Researcher: A helical histidine stands out at this site, with several antibody side chains gathered around it. The target is a Sel1 repeat family protein from Verrucomicrobiota, and the binder is an antibody Fv.

Target sequence: MNERIGELKIKAQNGDVHAQTYLGYIYEMGRGVNKHLRESSQWYLMAAKSGNRYAIEALEEIRRSSTGL

Starting design: VH: QVQLQQSGPRLVRPSQTLSLTCAISGDSITNPYHSLNWIRQSPSRGLEWLGYTFYLDRWNNDYAVSVKSRITVNPDTSRNQFTLQLNSVTPEDTALYYCARIDPILHDWYWGQGTLVTVSS VL: QSALTQPASVSGSPGQSITISCTGTSSIIGNSRLVSWYQQHPDKAPKVLLYYASRRASGVSSRFSGSKSGNTASLTISGLQAEDQADYHCSSILSSGSYVFGGGTKLTVL

Predicted complex (target, then binder):
């Protein structure tokens, strides 16, 4: 199945946790899109609210990096 | 059930192009959640990631710096396959070559059976 | 020249615990959640054991555990069994998105 990124965003907004986590991942890594940590964190936050462990771990790492601590 | 089947020559002469094919059954290579990877293993270098391709709106590629000038990974959607081309090979390119389909989120790794490629005259 | 350093070999007896180290830089190990461990038996492709430095992949025994301290990740195998004899690899992701692997460690079960 060929998917456009816009279709993934619709799935993610409709509660698809895998799509939410994947969007967080591609924006965190710049995978097929430009790296964008704010957008990454927004998608990861949605997945983390559902208990997704990838997203939870990623958000903690992003927060540590952004605080410079 | 996802399976990866490798094919290609096992002996390549120095300066030639190494070409390997990985055919996937059980899922489409255009599934955006998965990257389509080539990894090689040798006694002197251990495991070495070479590069990947994946589909998201378009085919996207990335390659290891060590081989970036010589490598191409090409998808073939009509055959549900992807290929490795490594140009200008030397004996240092002798290795066991694997294709792998990876979902980095789910940590699902599906490997081909491996192809031992020898580069010598 | 691997960016990740592992011991070439380790050994242990059945029932013992052993630990395999994987040392890199702060950017590759210390500050990265994306450290993984793989088991590889002879003539087989590697199998994922751990990801996020410490989380077990599906179906992996609780005898396998992982930790990270400073720039060193560690794989511990408790209750060592004969079938644990294999090569063990660590990996991480560079800032470019590329994977990097350690040189591998051969575990011998005596």
């Amino acid at each position: 199945m060929n998917e456009r990124i816009g279709e993934l965003k619709i799935k993610a907004q409709n509660g698809d946790v895998h799509a939410q986590t994947y969007l967080g991942y591609i924006y965190e890594m710049g995978r097929g899109v430009n790296k964008h940590l704010r957008e990454s964190s927004q998608w990861y936050l949605m997945a983390a609210k559902s208990g997704n462990r990838y997203a939870i771990e990623a958000l903690e790492e992003i927060r540590r990096s952004s605080t410079g601590l | 059930q996802v399976q990866l089947q490798q094919s290609g020559p096992r002996l390549v002469r120095p300066s030639q192009t190494l070409s390997l094919t990985c055919a996937i059954s059980g899922d489409s290579i255009t599934n955006p959640y998965h990257s389509l990877n080539w990894i090689r293993q040798s006694p002197s270098r251990g495991l070495e990631w070479l590069g990947y391709t994946f589909y998201l709106d378009r085919w996207n590629n990335d390659y290891a710096v060590s081989v970036k000038s010589r490598i191409t990974v090409n998808p073939d959607t009509s055959r549900n396959q992807f290929t490795l081309q490594l140009n200008s090979v030397t004996p240092e390119d002798t290795a066991l070559y694997y294709c792998a389909r990876i979902d980095p989120i789910l940590h699902d790794w599906y490997w081909g059976q491996g192809t031992l490629v020898t580069v010598s005259s | 020249q691997s960016a990740l350093t592992q011991p070439a070999s380790v050994s242990g007896s059945p029932g013992q615990s052993i630990t395999i180290s994987c040392t890199g830089t702060s950017s590759i190990i210390g500050n990265s959640r994306l450290v993984s461990w793989y088991q590889q038996h002879p003539d087989k492709a590697p199998k994922v054991l751990l990801y996020y430095a410490s989380r077990r992949a599906s179906g992996v025994s609780s005898r396998f555990s992982g930790s990270k301290s400073g720039n060193t990740a560690s794989l511990t195998i408790s209750g060592l069994q004969a079938e644990d004899q294999a090569d063990y690899h660590c990996s991480s992701i560079l800032s470019s998105g590329s994977y990097v692997f350690g040189g591998g460690t051969k575990l011998t079960v005596l």

Modeller: That is target His18, met by heavy-chain Tyr33, Asp103, Ile105 and Leu106. Numbering runs sequentially along each chain, not by an antibody scheme. All structures and binding effects here are computed, not measured.

Researcher: What does heavy-chain Tyr33Phe, in CDR-H1, do in the first round?

Modeller: Predicted binding is reduced. Tyrosine rests against target Leu8, His18, Ala19 and Tyr22. Phenylalanine loses Ala19, and heavy-chain Ile105 parts from target Tyr22. The hydroxyl may help seat the ring, and tyrosine stays.

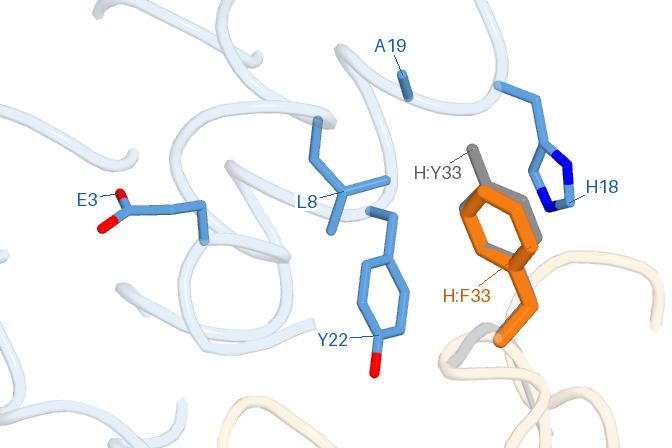
Heavy-chain Tyr33Phe, with the old side chain gray, the new one orange, and target Leu8, His18, Ala19 and Tyr22 blue. Here and below, any dashes link polar atoms that lie close in one sampled model; some don't hold up in repeat predictions, and the text doesn't count them.

Researcher: And light-chain Arg55Leu, in CDR-L2?

Modeller: Predicted binding is essentially unchanged. Both side chains lie against target Arg53. Leucine removes a close pairing of positive charges, but that repulsion apparently costs little, so arginine remains.

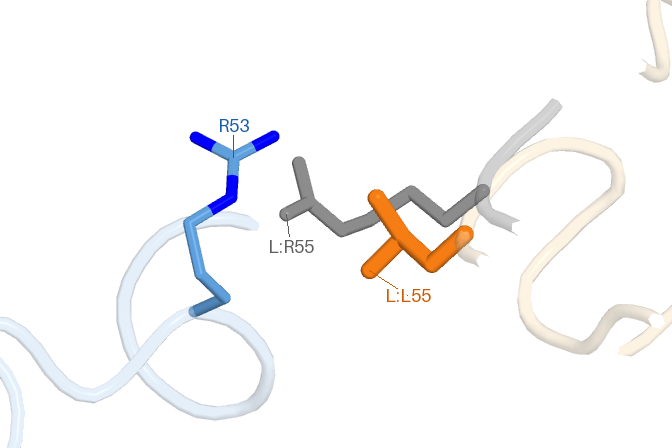
Light-chain Arg55Leu beside target Arg53.

Researcher: How does heavy-chain Asp57Trp fare in CDR-H2?

Modeller: It is far inferior by the score. Aspartate fits against target Arg4 and Ile5 and hydrogen-bonds to the Ile5 backbone, while tryptophan cannot be placed reliably. A small carboxylate suits the exposed amides at the start of a helix, which a bulky ring probably cannot satisfy.

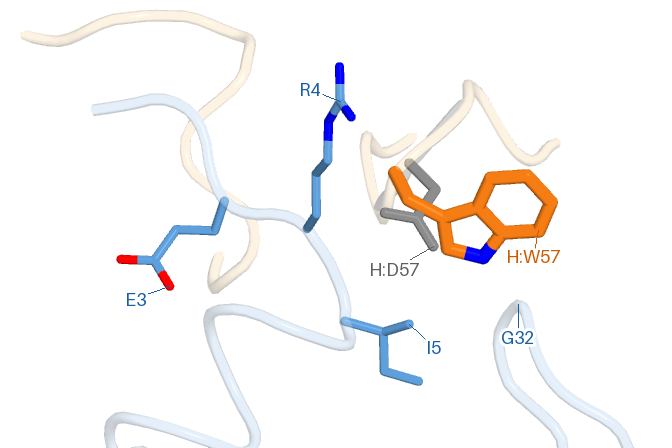
Heavy-chain Asp57Trp with target Glu3, Arg4, Ile5 and Gly32.

Researcher: What about heavy-chain Thr30Val, in CDR-H1?

Modeller: The score is about level, so threonine stays. It touches and hydrogen-bonds to target Asn2, which valine, lacking a hydroxyl, only grazes. Either that bond matters little, or a new contact between heavy-chain Leu56 and target Gly32 compensates.

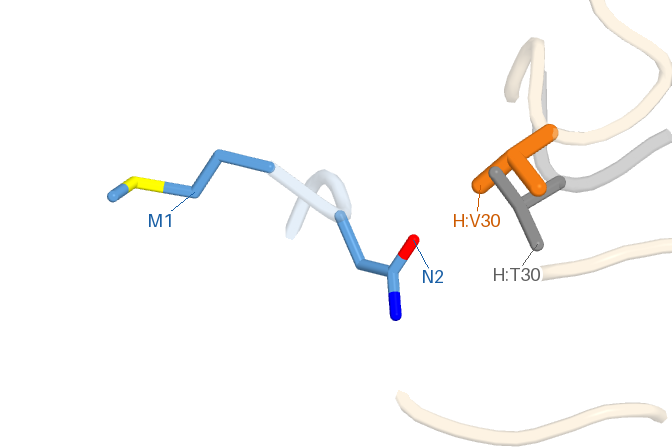
Heavy-chain Thr30Val near target Met1 and Asn2.

Researcher: What happens with heavy-chain Phe54Tyr, in CDR-H2?

Modeller: This swap reduces predicted binding. Phenylalanine lies across target loop residues Arg31 and Gly32. Tyrosine keeps Arg31 but trades the Gly32 packing for a backbone hydrogen bond, while heavy-chain Pro32 and Asp57 gain contacts with target Arg4. The longer side chain may fit awkwardly, though the contacts do not clearly explain the loss.

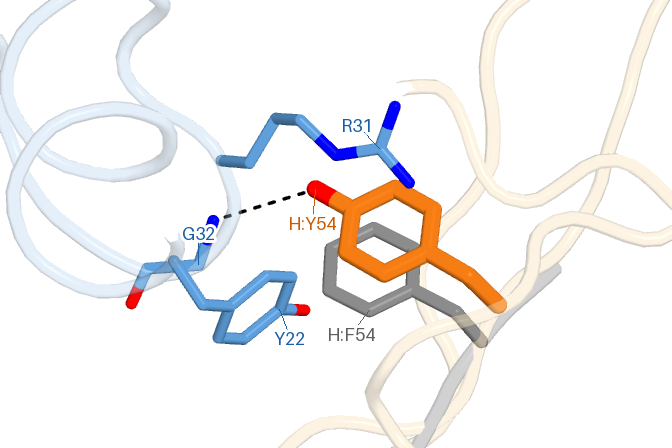
Heavy-chain Phe54Tyr with target Tyr22, Arg31 and Gly32.

Researcher: And heavy-chain Phe54Gln at the same spot?

Modeller: It leaves predicted binding about unchanged. Hydrogen bonds to target Tyr22 and Arg31 replace the ring's packing. Heavy-chain Leu56 settles against target Arg31 and Gly32, and the light-chain Gly97 backbone bonds to that arginine. This polar arrangement seems an even trade, and phenylalanine is retained.

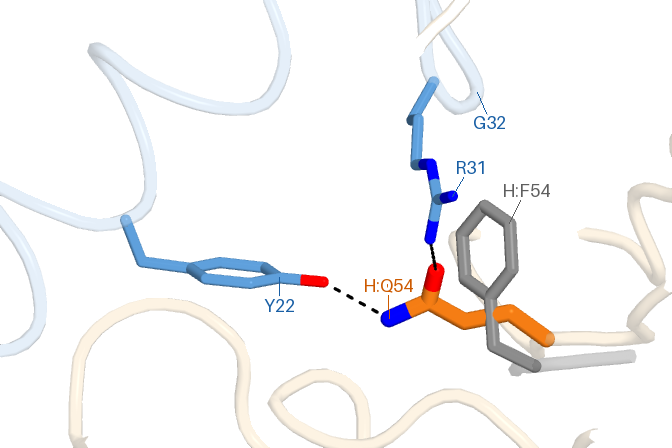
Heavy-chain Phe54Gln with target Tyr22, Arg31 and Gly32.

Researcher: What comes of heavy-chain Ile105Val, in CDR-H3?

Modeller: Predicted binding is improved, making this the running best. Isoleucine touches target His18, Thr21, Tyr22, Tyr25 and Tyr54; valine keeps Thr21, Tyr25 and Tyr54. Heavy-chain Tyr52 also gains a hydrogen bond to target Arg31. Being a carbon smaller, valine may sit more comfortably against these helices.

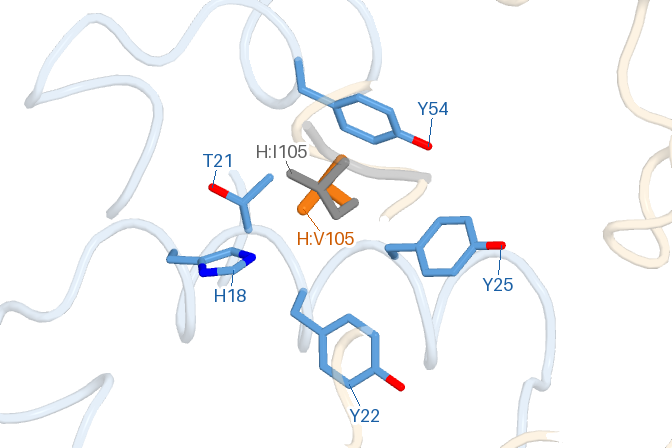
Heavy-chain Ile105Val among target His18, Thr21, Tyr22, Tyr25 and Tyr54.

Researcher: How does light-chain Arg55Leu do on that background?

Modeller: Again predicted binding is roughly unchanged, and the swap is set aside. Leucine still meets target Arg53 without the like charge. Elsewhere, gains and losses may cancel: for example, heavy-chain Val105 reaches target Tyr22, while heavy-chain Tyr52 lets go of target Arg31.

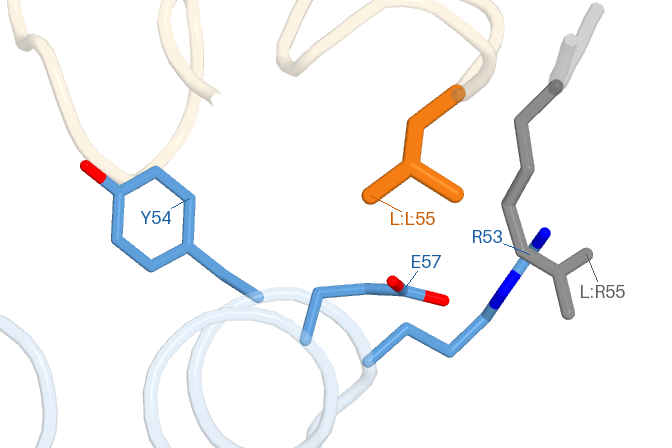
Light-chain Arg55Leu with target Arg53, Tyr54 and Glu57.

Researcher: What does heavy-chain Asp103Tyr do in CDR-H3?

Modeller: It sharply reduces predicted binding. Like aspartate, tyrosine hydrogen-bonds to target His18, and it also presses against it. However, heavy-chain Leu106 loses target His18, heavy-chain Tyr33 loses target Ala19, and light-chain Leu34 loses target Tyr54. The large ring probably displaces its neighbours.

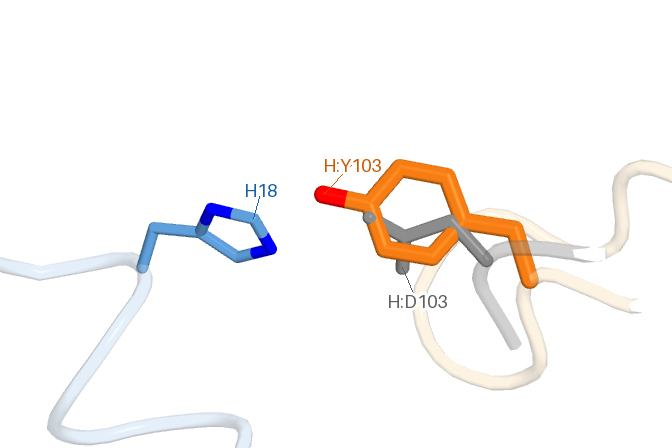
Heavy-chain Asp103Tyr beside target His18.

Researcher: This round reverses a charge in CDR-H2, with heavy-chain Arg58Glu. What follows?

Modeller: By the score it roughly ties the running best, so arginine stays. Here arginine only brushes target Gly32, and glutamate makes no lasting contact. Charge seems to matter little at this edge.

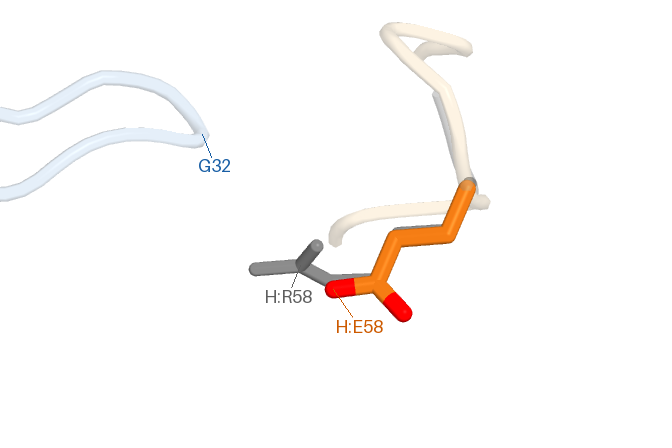
Heavy-chain Arg58Glu near target Gly32.

Researcher: And heavy-chain Asp103Asn, in CDR-H3?

Modeller: That variant is inferior by the score. Both residues hydrogen-bond to target His18, so the contacts alone do not explain it. Since asparagine is similar in size but neutral, and tyrosine is neutral too, the negative charge probably contributes.

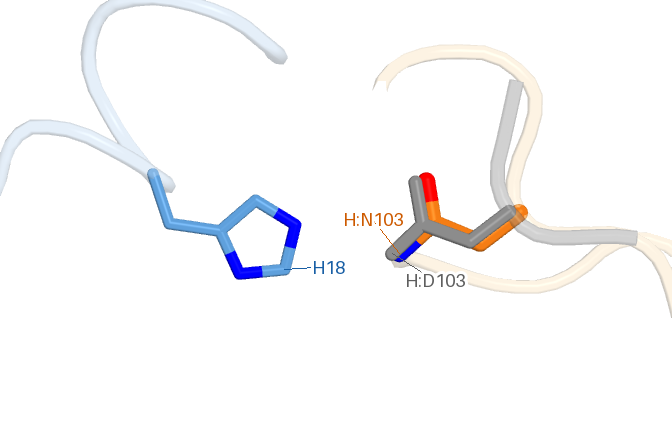
Heavy-chain Asp103Asn beside target His18.

Researcher: What about heavy-chain Tyr33Arg, in CDR-H1?

Modeller: Predicted binding is greatly reduced. Arginine keeps target Tyr22 but gives up Leu8, His18 and Ala19. Heavy-chain Asp103 and Leu106 also lose their hold on target His18. A flexible, charged side chain appears to be a poor substitute for a ring on this largely nonpolar patch.

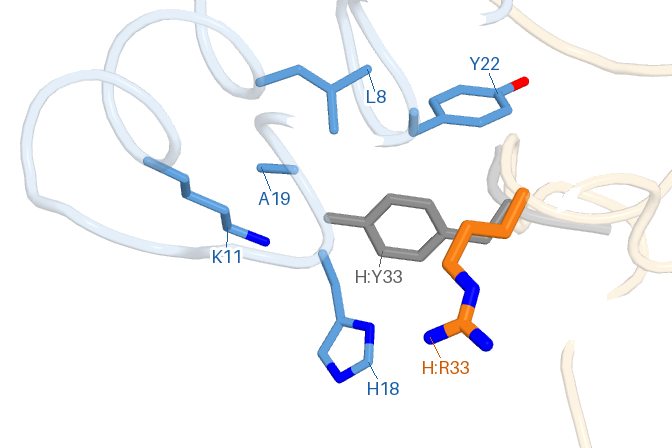
Heavy-chain Tyr33Arg with target Leu8, Lys11, His18, Ala19 and Tyr22.

Researcher: How does light-chain Asn31Lys, in CDR-L1, compare?

Modeller: There is no clear change in predicted binding, and asparagine remains. It skims target Glu61 and Arg64, while lysine skims only Glu61. The added charge forms no salt bridge, perhaps because the position is too peripheral.

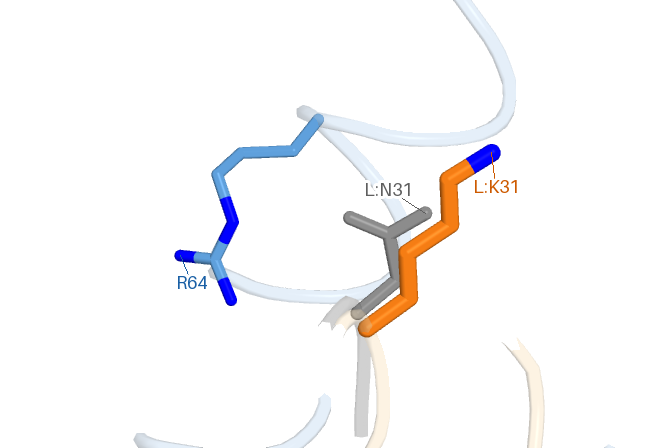
Light-chain Asn31Lys near target Arg64.

Researcher: And light-chain Leu34Phe, in the same loop?

Modeller: Predicted binding holds about steady. Leucine leans on target Tyr54, whereas phenylalanine leans on target Met29. One hydrophobic contact seems to substitute for another, and leucine is kept.

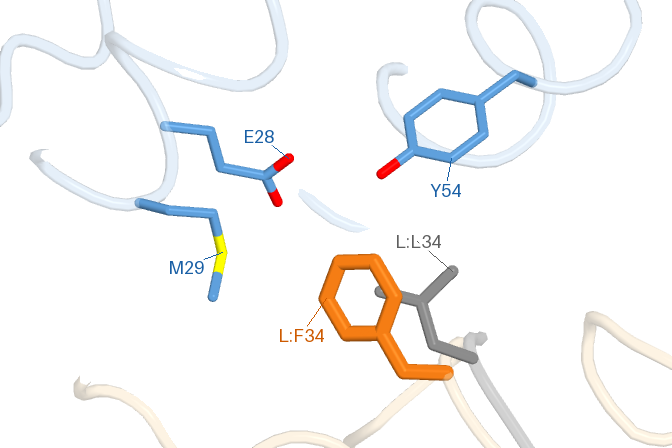
Light-chain Leu34Phe with target Glu28, Met29 and Tyr54.

Researcher: What does heavy-chain Leu36Trp do in CDR-H1?

Modeller: It is superior by the score and joins heavy-chain Val105 in the running best. Neither leucine nor tryptophan touches the target consistently, although Val105 now reaches target Tyr22. The larger ring might brace the binding loops from within, but the contacts do not establish that.

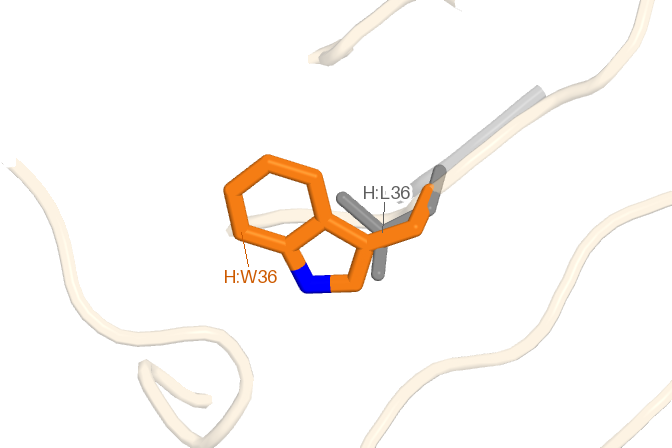
Heavy-chain Leu36Trp, with no target residue near enough to draw.

Researcher: What about light-chain Ile93Glu, in CDR-L3?

Modeller: The swap improves predicted binding and is carried forward. Isoleucine has no stable target contact, while glutamate lies against target Tyr25 and hydrogen-bonds to it. It plausibly supplies a polar partner for a tyrosine already flanked by heavy-chain Pro104 and Val105.

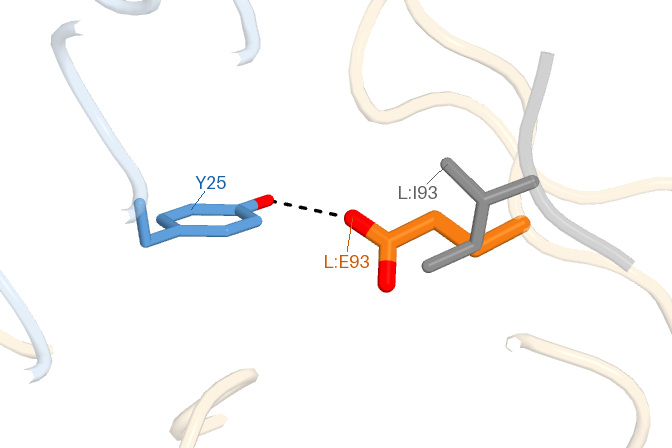
Light-chain Ile93Glu beside target Tyr25.

Researcher: Which design ranks highest overall?

Modeller: The one combining heavy-chain Ile105Val and Leu36Trp with light-chain Ile93Glu. Its predicted binding is greatly improved over the start, and its interface is modelled with confidence.

Its sequence: VH: QVQLQQSGPRLVRPSQTLSLTCAISGDSITNPYHSWNWIRQSPSRGLEWLGYTFYLDRWNNDYAVSVKSRITVNPDTSRNQFTLQLNSVTPEDTALYYCARIDPVLHDWYWGQGTLVTVSS VL: QSALTQPASVSGSPGQSITISCTGTSSIIGNSRLVSWYQQHPDKAPKVLLYYASRRASGVSSRFSGSKSGNTASLTISGLQAEDQADYHCSSELSSGSYVFGGGTKLTVL

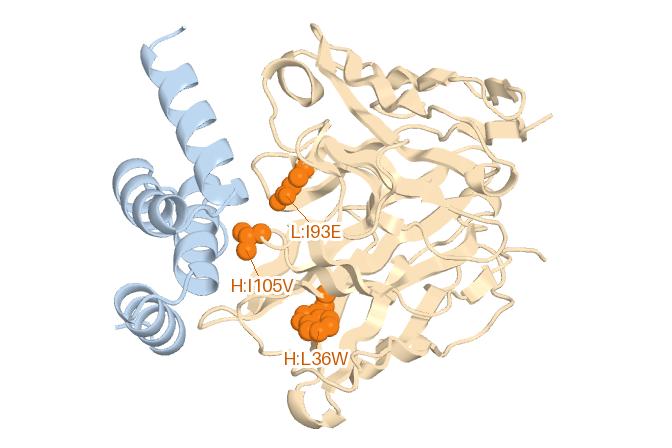
The whole final complex, with the target pale blue, the binder pale orange and the side chains that differ from the start as orange spheres.

Researcher: So what does this target want from a binder?

Modeller: Around target His18, the predictions favor tyrosine at heavy-chain 33 and a small acid at heavy-chain 103. They favor aspartate at heavy-chain 57 for the start of the target's first helix. At target Tyr25, they prefer compact valine at heavy-chain 105 and hydrogen-bonding glutamate at light-chain 93. Tryptophan at heavy-chain 36 seems to help indirectly, and heavy-chain 54 accepts phenylalanine or glutamine. Light-chain Arg33 forms modelled salt bridges with target Glu28 and Glu61, though no swap tests it.

Heavy-chain 30 and 58 and light-chain 31, 34 and 55 tolerate the swaps tried. The predictions disfavor phenylalanine at heavy-chain 33, tyrosine at heavy-chain 54 and asparagine at heavy-chain 103. They weigh most strongly against arginine at heavy-chain 33 and bulky rings in place of heavy-chain Asp57 or Asp103.